Antibody Fv design against a STAS domain-containing protein

The target is a STAS domain-containing protein from Pseudomonadota. The site spans helices, strands and loops, mixing nonpolar and aromatic side chains with polar groups and exposed backbone. An antibody must cover the greasy parts while finding partners for the polar groups it takes away from water.

Target sequence: MTQNEGNLRVIRQTNQNIVIMEGMLDHEFARSLVPLAEKLTPPIIFDASRVSLITAAGSRVLLAFYQHFGVKPVLLNASPNILDVLKLTGTINYITLANDQPSLLGSTAK

Starting heavy-chain and light-chain variable domains: VH: QVQLQQSGAEVMKPGASVKISCKGTGYGFINYPIEWVKQRPGHGLERIGEINMFFNETNYNEKFRGKATFTADKSSKTAYMQLSSLTSEDSAVYYCARRSSKTKGLGYWGQGTSVTVSS VL: DVLMTQTPLSLPVSLGDQASISCRSSQSLLTLFGKNNLEWYLQKPGQSPKLLIYKASNRASGVPDRFSGSGSGTDFTLKISRVEAEDLGVYYCFQSINLNQTFGGGTKLEIK

Here is the predicted structure of the unmutated complex.
């Protein structure tokens, strides 16, 4: 699986990598995130601005990133329906939610 | 050469508050949470919680909610833990620690700060 | 909450003996990444804890090969094949499967 098959794009920045996700975060797409675990370092950042839907299986992979690193992954720009699935599955407790790209580029202003 | 340097020992009276520091050097300070661990004499290690400096997010073990407060100063690369309403049960050595990127375990520890709460 | 039970509490040994320390968790520590979120730490007298084993069975850098970790799920073991004086201290297991990460109660390795 390549990072450009319509679901995934990694943007590297000075202090972080931001994984841009697109479409449905289902079991198949979520499995494609697993190889990134060895390439990423904290902060672990996933941008959900272009994610339309997340399944329960997709949410479990986000939990597994927390367990792997011992640090909560960040989920940027999650829509209300994505948040509902994260709450229902209990995964929301293991992720950091954010909506502001400038505050994530190493800004000390928060 | 990651290093975590903690402030010196404190002797405090019951009811007071104390603030101990942990300065992190040799790495991108905000990229890894600082975790805090308590060790009372004759008792094992207890994890208190953590502060994520990138997002100013804290997580506390429920036992320590209201007792411990985490803050950080990003410009001085220093994390702080304040302990309030001190009792003799707060007499302990307190460690800060950070996870290693390779092992994902607590690979870097401060030297410990002794807090003694005397009658 | 995940309860971590360590046995024995105290383990007197002679130098050169094999030592074995058990850690049991109330919940499985096996993750979707196929790894167990179980670590072992040694705290020597007057020192900070030091990571020995991560993900149940991997030695941290600089840890001698006489230390080995094993187990999966809920039952884990730390073995020291030939105890040396520098191995004395308190050993802790640690789980990081959830937000409320916890240590075991500790095992003091000491000379008979």
């Amino acid at each position: 699986m390549t990072q450009n098959e319509g679901n995934l794009r990694v943007i590297r920045q000075t202090n972080q990598n931001i994984v841009i996700m697109e479409g449905m975060l289902d079991h198949e797409f979520a499995r494609s995130l697993v190889p990134l675990a060895e390439k990423l370092t904290p902060p672990i950042i996933f941008d959900a601005s272009r994610v339309s839907l997340i399944t329960a299986a997709g949410s479990r992979v986000l939990l597994a990133f927390y367990q792997h690193f011992g640090v909560k992954p960040v989920l940027l720009n999650a829509s209300p329906n994505i948040l509902d699935v994260l709450k229902l599955t209990g995964t929301i407790n293991y992720i950091t939610l954010a909506n502001d790209q400038p505050s994530l580029l190493g800004s000390t202003a928060k | 050469q990651v290093q975590l340097q903690q402030s010196g020992a404190e002797v405090m009276k019951p009811g007071a508050s104390v603030k101990i520091s942990c300065k992190g050097t040799g790495y991108g300070f905000i990229n890894y949470p600082i975790e805090w661990v308590k060790q009372r004499p004759g008792h094992g290690l207890e994890r208190i919680g953590e502060i994520n400096m990138f997002f100013n997010e804290t997580n506390y073990n429920e036992k320590f909610r209201g007792k411990a407060t985490f803050t950080a100063d990003k410009s001085s690369k220093t994390a702080y833990m304040q302990l309030s309403s001190l009792t003799s049960e707060d007499s302990a050595v307190y460690y800060c620690a950070r996870r290693s990127s390779k092992t994902k375990g607590l690979g870097y520890w401060g030297q410990g700060t002794s807090v003694t709460v005397s009658s | 909450d995940v309860l971590m039970t360590q046995t024995p509490l105290s383990l007197p040994v002679s130098l050169g003996d094999q030592a074995s320390i058990s850690c049991r968790s109330s919940q499985s520590l096996l993750t979707l990444f196929g790894k167990n979120n179980l670590e072992w730490y040694l705290q020597k007298p007057g020192q900070s804890p030091k990571l020995l084993i991560y993900k149940a069975s991997n030695r941290a850098s600089g840890v001698p090969d006489r230390f080995s970790g094993s187990g999966s799920g809920t039952d884990f073991t730390l073995k020291i094949s030939r105890v040396e004086a520098e191995d004395l201290g308190v050993y802790y297991c640690f789980q990081s499967i959830n937000l409320n990460q916890t240590f075991g109660g500790g095992t003091k390795l000491e000379i008979k």

Numbering runs sequentially along each chain. All structures and binding outcomes here are computed, and none is measured.

Step 1. Basically, light-chain p.Phe33Leu with p.Lys55Arg pushes predicted binding downward. In CDR-L1, Phe33 lies against target Val34, Ala37, Ala64, Phe65 and His68; the smaller leucine loses Ala37 and Phe65. In CDR-L2, arginine trades Lys55's hydrogen bond to the target His68 backbone for one to its side chain. Poorer filling of the helical patch is a plausible cause, though the replacements are not separated.

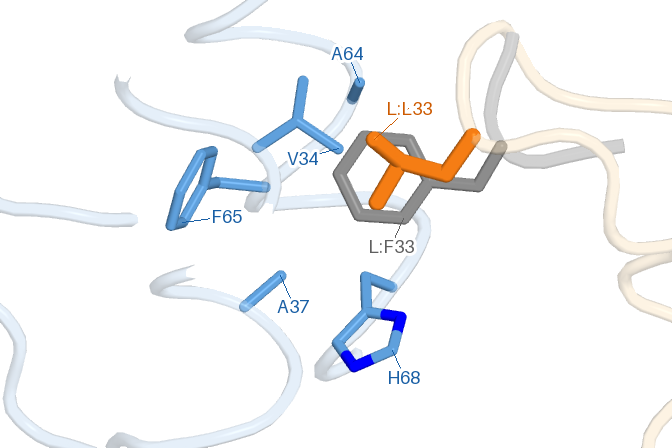
Light-chain p.Phe33Leu beside target Val34, Ala37, Ala64, Phe65 and His68, with the old side chain gray, the new one orange and the target's residues blue. These views use one predicted model apiece and draw its polar contacts as dashes; the text counts only contacts that most of the models share.

Step 2. The variant with heavy-chain p.Arg99Leu and light-chain p.Leu99Val is predicted to associate less readily than the running best. In CDR-H3, leucine still touches target Gly70 but cannot repeat arginine's hydrogen bond to its backbone. In CDR-L3, the shorter valine keeps target Tyr66 and Tyr94 and adds a backbone hydrogen bond to Tyr66, but no longer reaches Lys72 or Asn93. Either loss could matter.

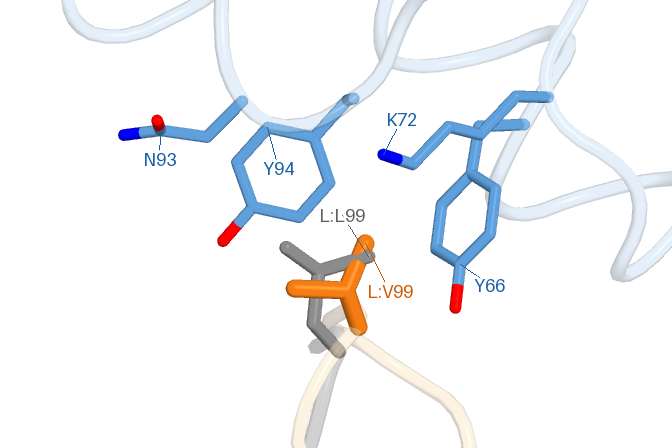
Light-chain p.Leu99Val with target Tyr66, Lys72, Asn93 and Tyr94.

Step 3. Incorporating heavy-chain p.Asn31Val and p.Phe54Ile with light-chain p.Ile97Glu is expected to reduce affinity sharply. Beforehand, Asn31 in CDR-H1 and Phe54 in CDR-H2 both rest on target Pro43, Phe54 also meets target Leu104, and Ile97 in CDR-L3 contacts target Gln67. The variant cannot be placed reliably, so its contacts offer no explanation.

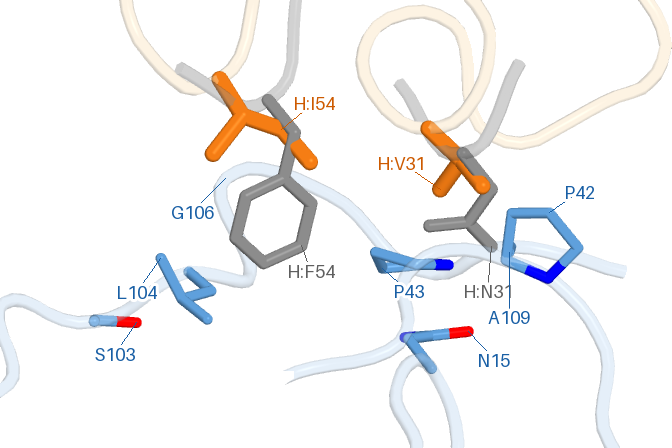
Heavy-chain p.Asn31Val and p.Phe54Ile near target Asn15, Pro42, Pro43 and Leu104.

Step 4. Once heavy-chain p.Ile30Asn and p.Phe55Tyr are made, the modelled interaction is strengthened. Position 30 in CDR-H1 has no lasting target contact in either form. In CDR-H2, Tyr55 keeps an aromatic ring on target strand residues Val74 and Thr96 but leaves Leu104, while heavy-chain Arg99 loses its hydrogen bond to target Gly70. These contacts do not explain the gain. Both replacements carry forward.

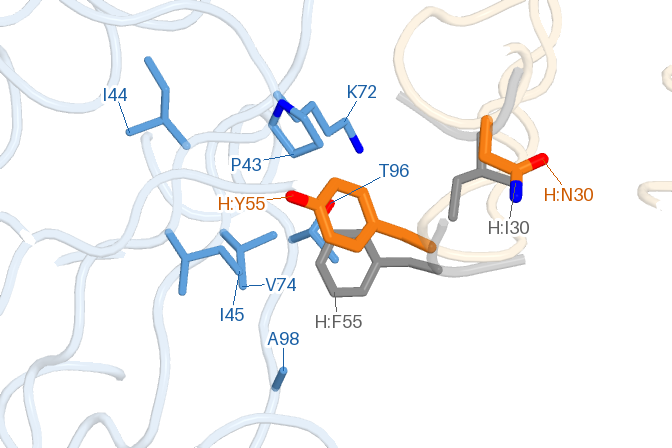
Heavy-chain p.Phe55Tyr and p.Ile30Asn, with target Pro43, Ile45, Val74 and Thr96.

Step 5. Basically, heavy-chain p.Phe54Arg with light-chain p.Lys35Ser and p.Ile97Tyr pushes predicted binding upward. Arg54 exchanges packing on target Gln16 and Pro43 for a hydrogen bond to Gln16. Ser35 in CDR-L1 hydrogen-bonds to target His68, where lysine had no stable partner. Tyr97 packs against and hydrogen-bonds to target Gln67, replacing isoleucine's backbone bond. The pose shifts, bringing heavy-chain Lys104 onto target Pro42 and light-chain Thr31 onto His68. Better pairing of polar groups may explain the gain, and all three replacements join the running best.

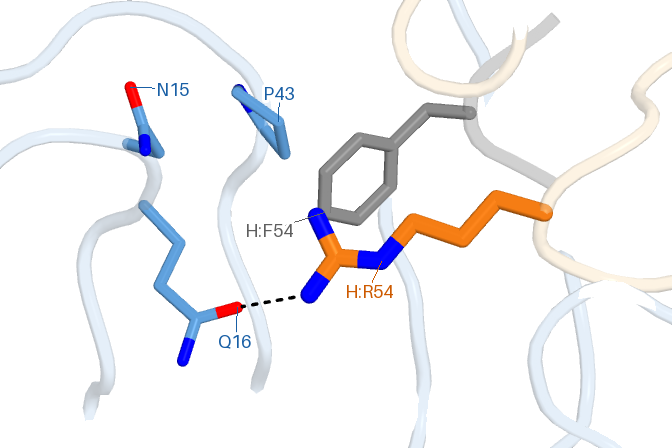
Heavy-chain p.Phe54Arg with target Asn15, Gln16 and Pro43.

Step 6. The variant with heavy-chain p.Arg54Pro and light-chain p.Tyr97Gln and p.Leu99Glu is predicted to associate far less readily than the running best. Proline has no hydrogen-bond donor and loses target Gln16. Gln97 only grazes target Tyr66, Gln67 and Tyr94, and Glu99 scarcely meets the Tyr66, Asn93 and Tyr94 surface that leucine covered. The pose moves. A carboxylate probably suits this aromatic patch poorly, but three contacts weaken together.

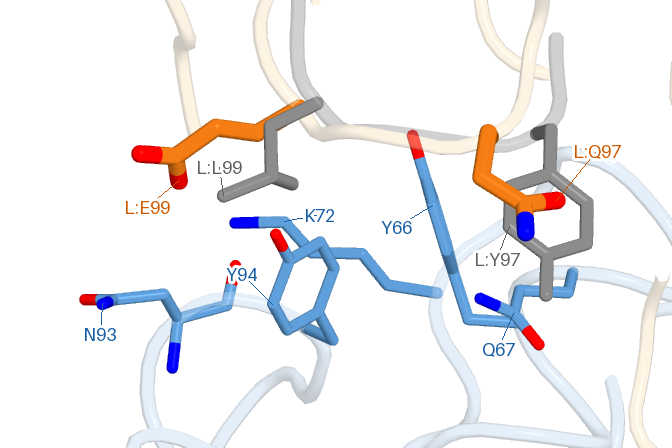
Light-chain p.Leu99Glu and p.Tyr97Gln with target Tyr66, Gln67, Asn93 and Tyr94.

Step 7. Incorporating heavy-chain p.Glu57Asn and light-chain p.Tyr97Gln is expected to reduce affinity greatly. In CDR-H2, neutral asparagine keeps Glu57's hydrogen bond to target Thr96 but forfeits the packing there and the salt bridge to target Lys72. Gln97 touches target Gln67 without tyrosine's hydrogen bond, and the pose shifts. The lost charge pair is a likely contributor, although p.Tyr97Gln also features in the large drop of step 6.

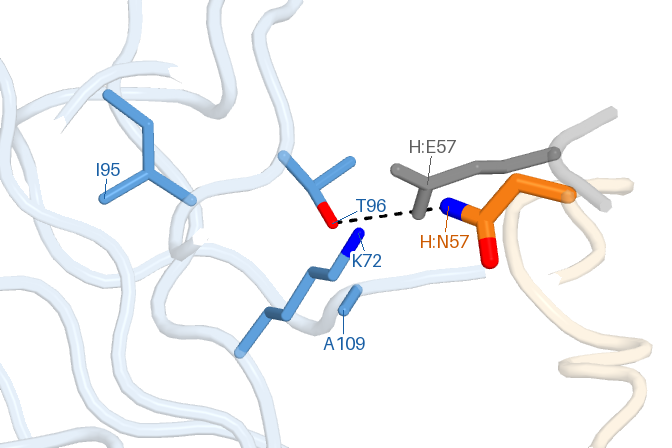
Heavy-chain p.Glu57Asn with target Lys72, Ile95 and Thr96.

Step 8. Once light-chain p.Asn98Phe and p.Gln101Asn are made, the modelled interaction is severely undermined. In the running best, both CDR-L3 residues hydrogen-bond to target Tyr66, Asn98 through its backbone, and Gln101 also bonds to the target Gly70 backbone. No dependable pose emerges for the variant. Crowding at 98 or shorter reach at 101 is conceivable, but neither can be confirmed.

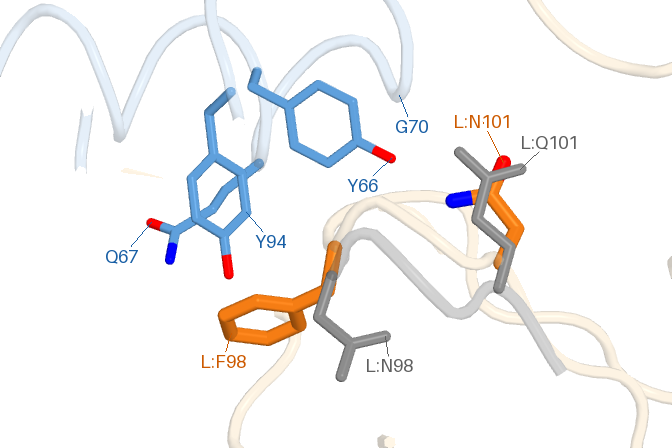
Light-chain p.Asn98Phe and p.Gln101Asn laid onto the earlier design's pose, beside target Tyr66, Gln67, Gly70 and Tyr94.

Step 9. Basically, heavy-chain p.Thr58Leu with light-chain p.Ser35Asp pushes predicted binding downward. Position 58 in CDR-H2 makes no consistent target contact either way, and Asp35 retains serine's hydrogen bond to target His68. The pose shifts, gaining contacts at target Gly70, Val71 and Lys72 while heavy-chain Lys104 leaves Pro42 and light-chain Thr31 leaves His68. Aspartate may cost more than serine to strip of water, but the contacts give no clear cause.

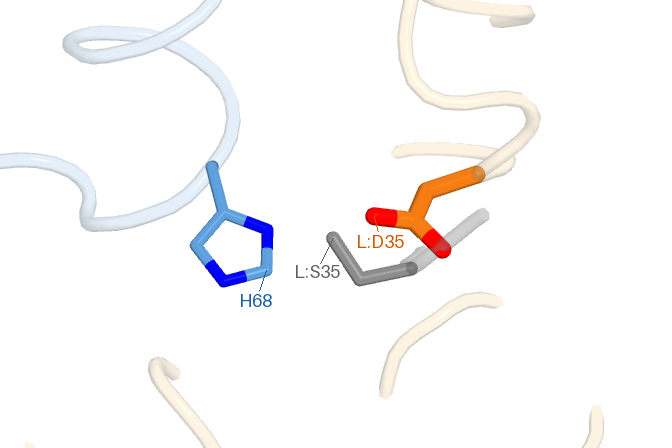
Light-chain p.Ser35Asp with target His68.

Step 10. The variant with heavy-chain p.Thr58Ser and light-chain p.Leu32Trp is predicted to associate less readily than the running best. Position 58 still lacks a regular partner. In CDR-L1, tryptophan keeps leucine's contacts with target Val61 and Ala64 and adds Ala30, Arg31 and Val34. Elsewhere, contacts form at target Gly70 and Val71, while the same Pro42 and His68 contacts vanish as in step 9. The larger ring may disturb its neighbours' fit, offsetting its wider coverage.

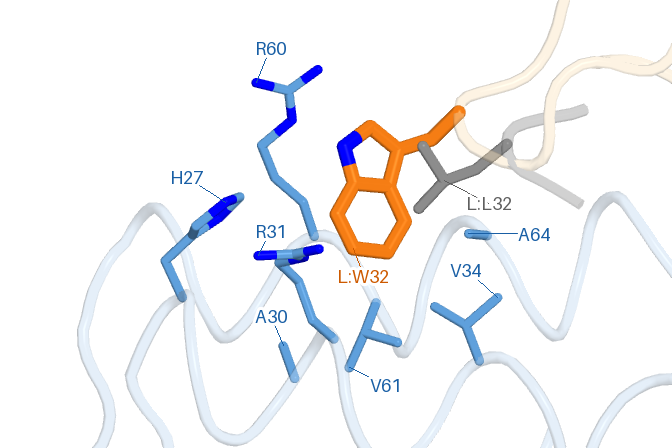
Light-chain p.Leu32Trp with target Ala30, Arg31, Val34, Val61 and Ala64.

Step 11. Incorporating light-chain p.Asn98Thr and p.Gln101Lys is expected to boost affinity. Thr98 preserves the backbone hydrogen bond to target Tyr66. Lys101 gives up glutamine's bond to Tyr66 but keeps the one to the target Gly70 backbone and now packs there too. Heavy-chain Glu57 gains packing on target Lys72, although heavy-chain Asn59 loses its bond to Lys72 and heavy-chain Lys104 leaves Pro42. Lysine's long, positively tipped side chain plausibly suits a backbone carbonyl. The pair carries forward and shares the credit.

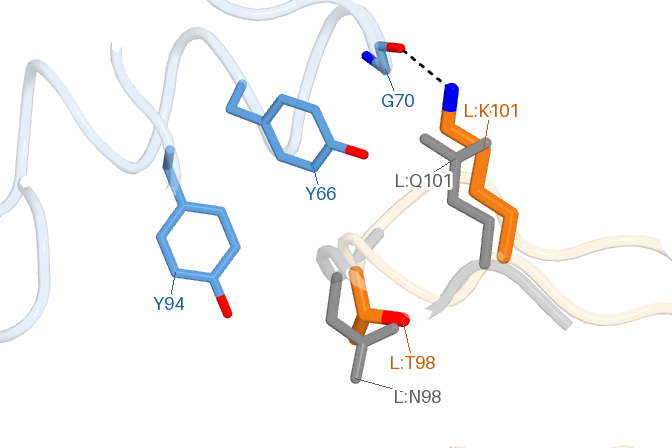
Light-chain p.Gln101Lys and p.Asn98Thr with target Tyr66, Gly70 and Tyr94.

Step 12. Once heavy-chain p.Asn59Glu and light-chain p.Lys101Met are made, the modelled interaction is undermined. In CDR-H2, Glu59 forms a salt bridge with target Lys72, which asparagine only brushed. Met101 still lies against target Gly70 but cannot donate a hydrogen bond. That loss may outweigh a second acid on a lysine already paired with heavy-chain Glu57.

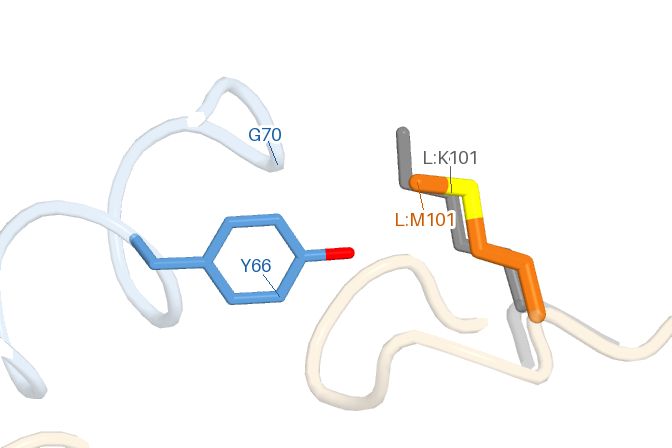
Light-chain p.Lys101Met with target Tyr66 and Gly70.

Step 13. Basically, light-chain p.Phe33Tyr with p.Thr98Ile pushes predicted binding steeply downward. In the running best, Phe33 nestles among target Val34, Ala37, Val61, Ala64, Phe65 and His68, and the Thr98 backbone bonds to target Tyr66. The variant's placement is too uncertain to read. A hydroxyl might be unwelcome in this largely nonpolar patch, but isoleucine at 98 could equally be responsible.

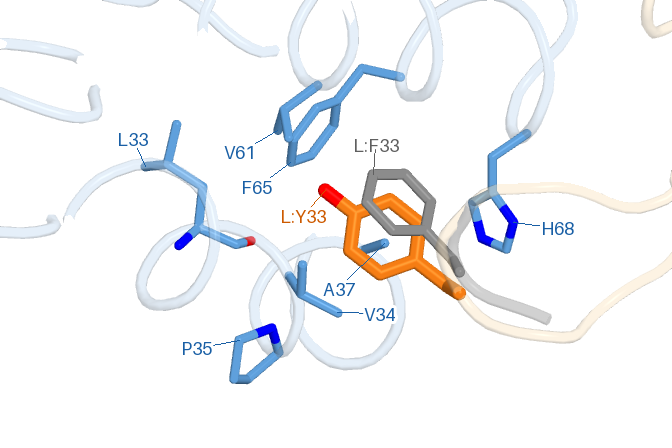
Light-chain p.Phe33Tyr laid onto the earlier design's pose, beside target Val34, Ala37, Val61, Phe65 and His68.

Step 14. The variant with heavy-chain p.Tyr55Pro and light-chain p.Tyr97Ala is predicted to associate far less readily than the running best. Pro55 keeps target Thr96 but loses Val74, and Ala97 holds target Gln67 only through a backbone hydrogen bond. Light-chain Thr31, Ser35 and Asn37 all lose contact with target His68. Removing two rings probably leaves the surface poorly covered, and proline may also distort CDR-H2.

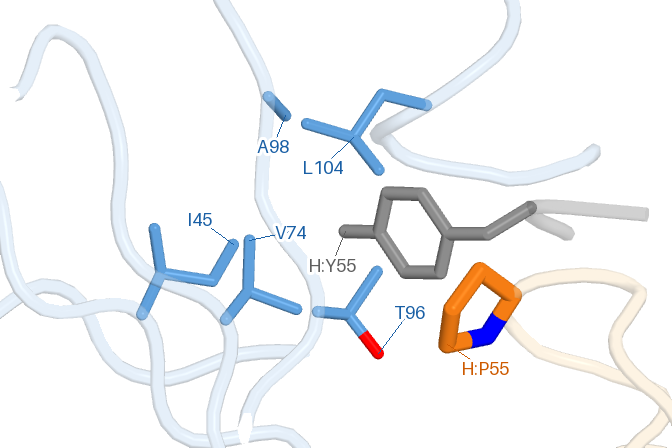
Heavy-chain p.Tyr55Pro with target Ile45, Val74, Thr96 and Leu104.

The overall best is the step 11 design, which has a confidently modelled interface and is predicted to bind far better than the start. It carries heavy-chain p.Ile30Asn, p.Phe54Arg and p.Phe55Tyr, and light-chain p.Lys35Ser, p.Ile97Tyr, p.Asn98Thr and p.Gln101Lys.

Final sequences: VH: QVQLQQSGAEVMKPGASVKISCKGTGYGFNNYPIEWVKQRPGHGLERIGEINMRYNETNYNEKFRGKATFTADKSSKTAYMQLSSLTSEDSAVYYCARRSSKTKGLGYWGQGTSVTVSS VL: DVLMTQTPLSLPVSLGDQASISCRSSQSLLTLFGSNNLEWYLQKPGQSPKLLIYKASNRASGVPDRFSGSGSGTDFTLKISRVEAEDLGVYYCFQSYTLNKTFGGGTKLEIK

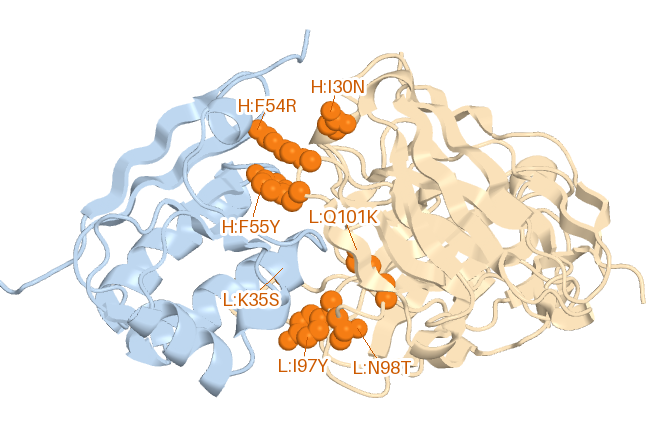
The whole final complex, with the target pale blue, the binder pale orange and side chains that differ from the start as orange spheres.

Every step combines replacements, so the preferences at single positions are inferences. On the light chain, the predictions favor Phe33 and Leu32 against the target's nonpolar helical patch, and Leu99 over target Tyr66, Asn93 and Tyr94. Around these they favor small, neutral Ser35 at target His68, aromatic Tyr97 at Gln67, a modest polar residue at 98, and a long hydrogen-bond donor such as Lys101 at the Gly70 backbone. On the heavy chain, they favor the donor Arg54 at target Gln16, a ring at 55 over Val74 and Thr96, and acidic Glu57 opposite Lys72.

The predictions argue against variants that resize light-chain Phe33 or Leu32, shorten or charge light-chain Leu99, strip the ring from light-chain Tyr97, or put large nonpolar groups at light-chain 98. They also disfavor those with proline at heavy-chain 54 or 55, or without the charge of heavy-chain Glu57. Extra contacts alone, even a new salt bridge, do not ensure stronger predicted binding.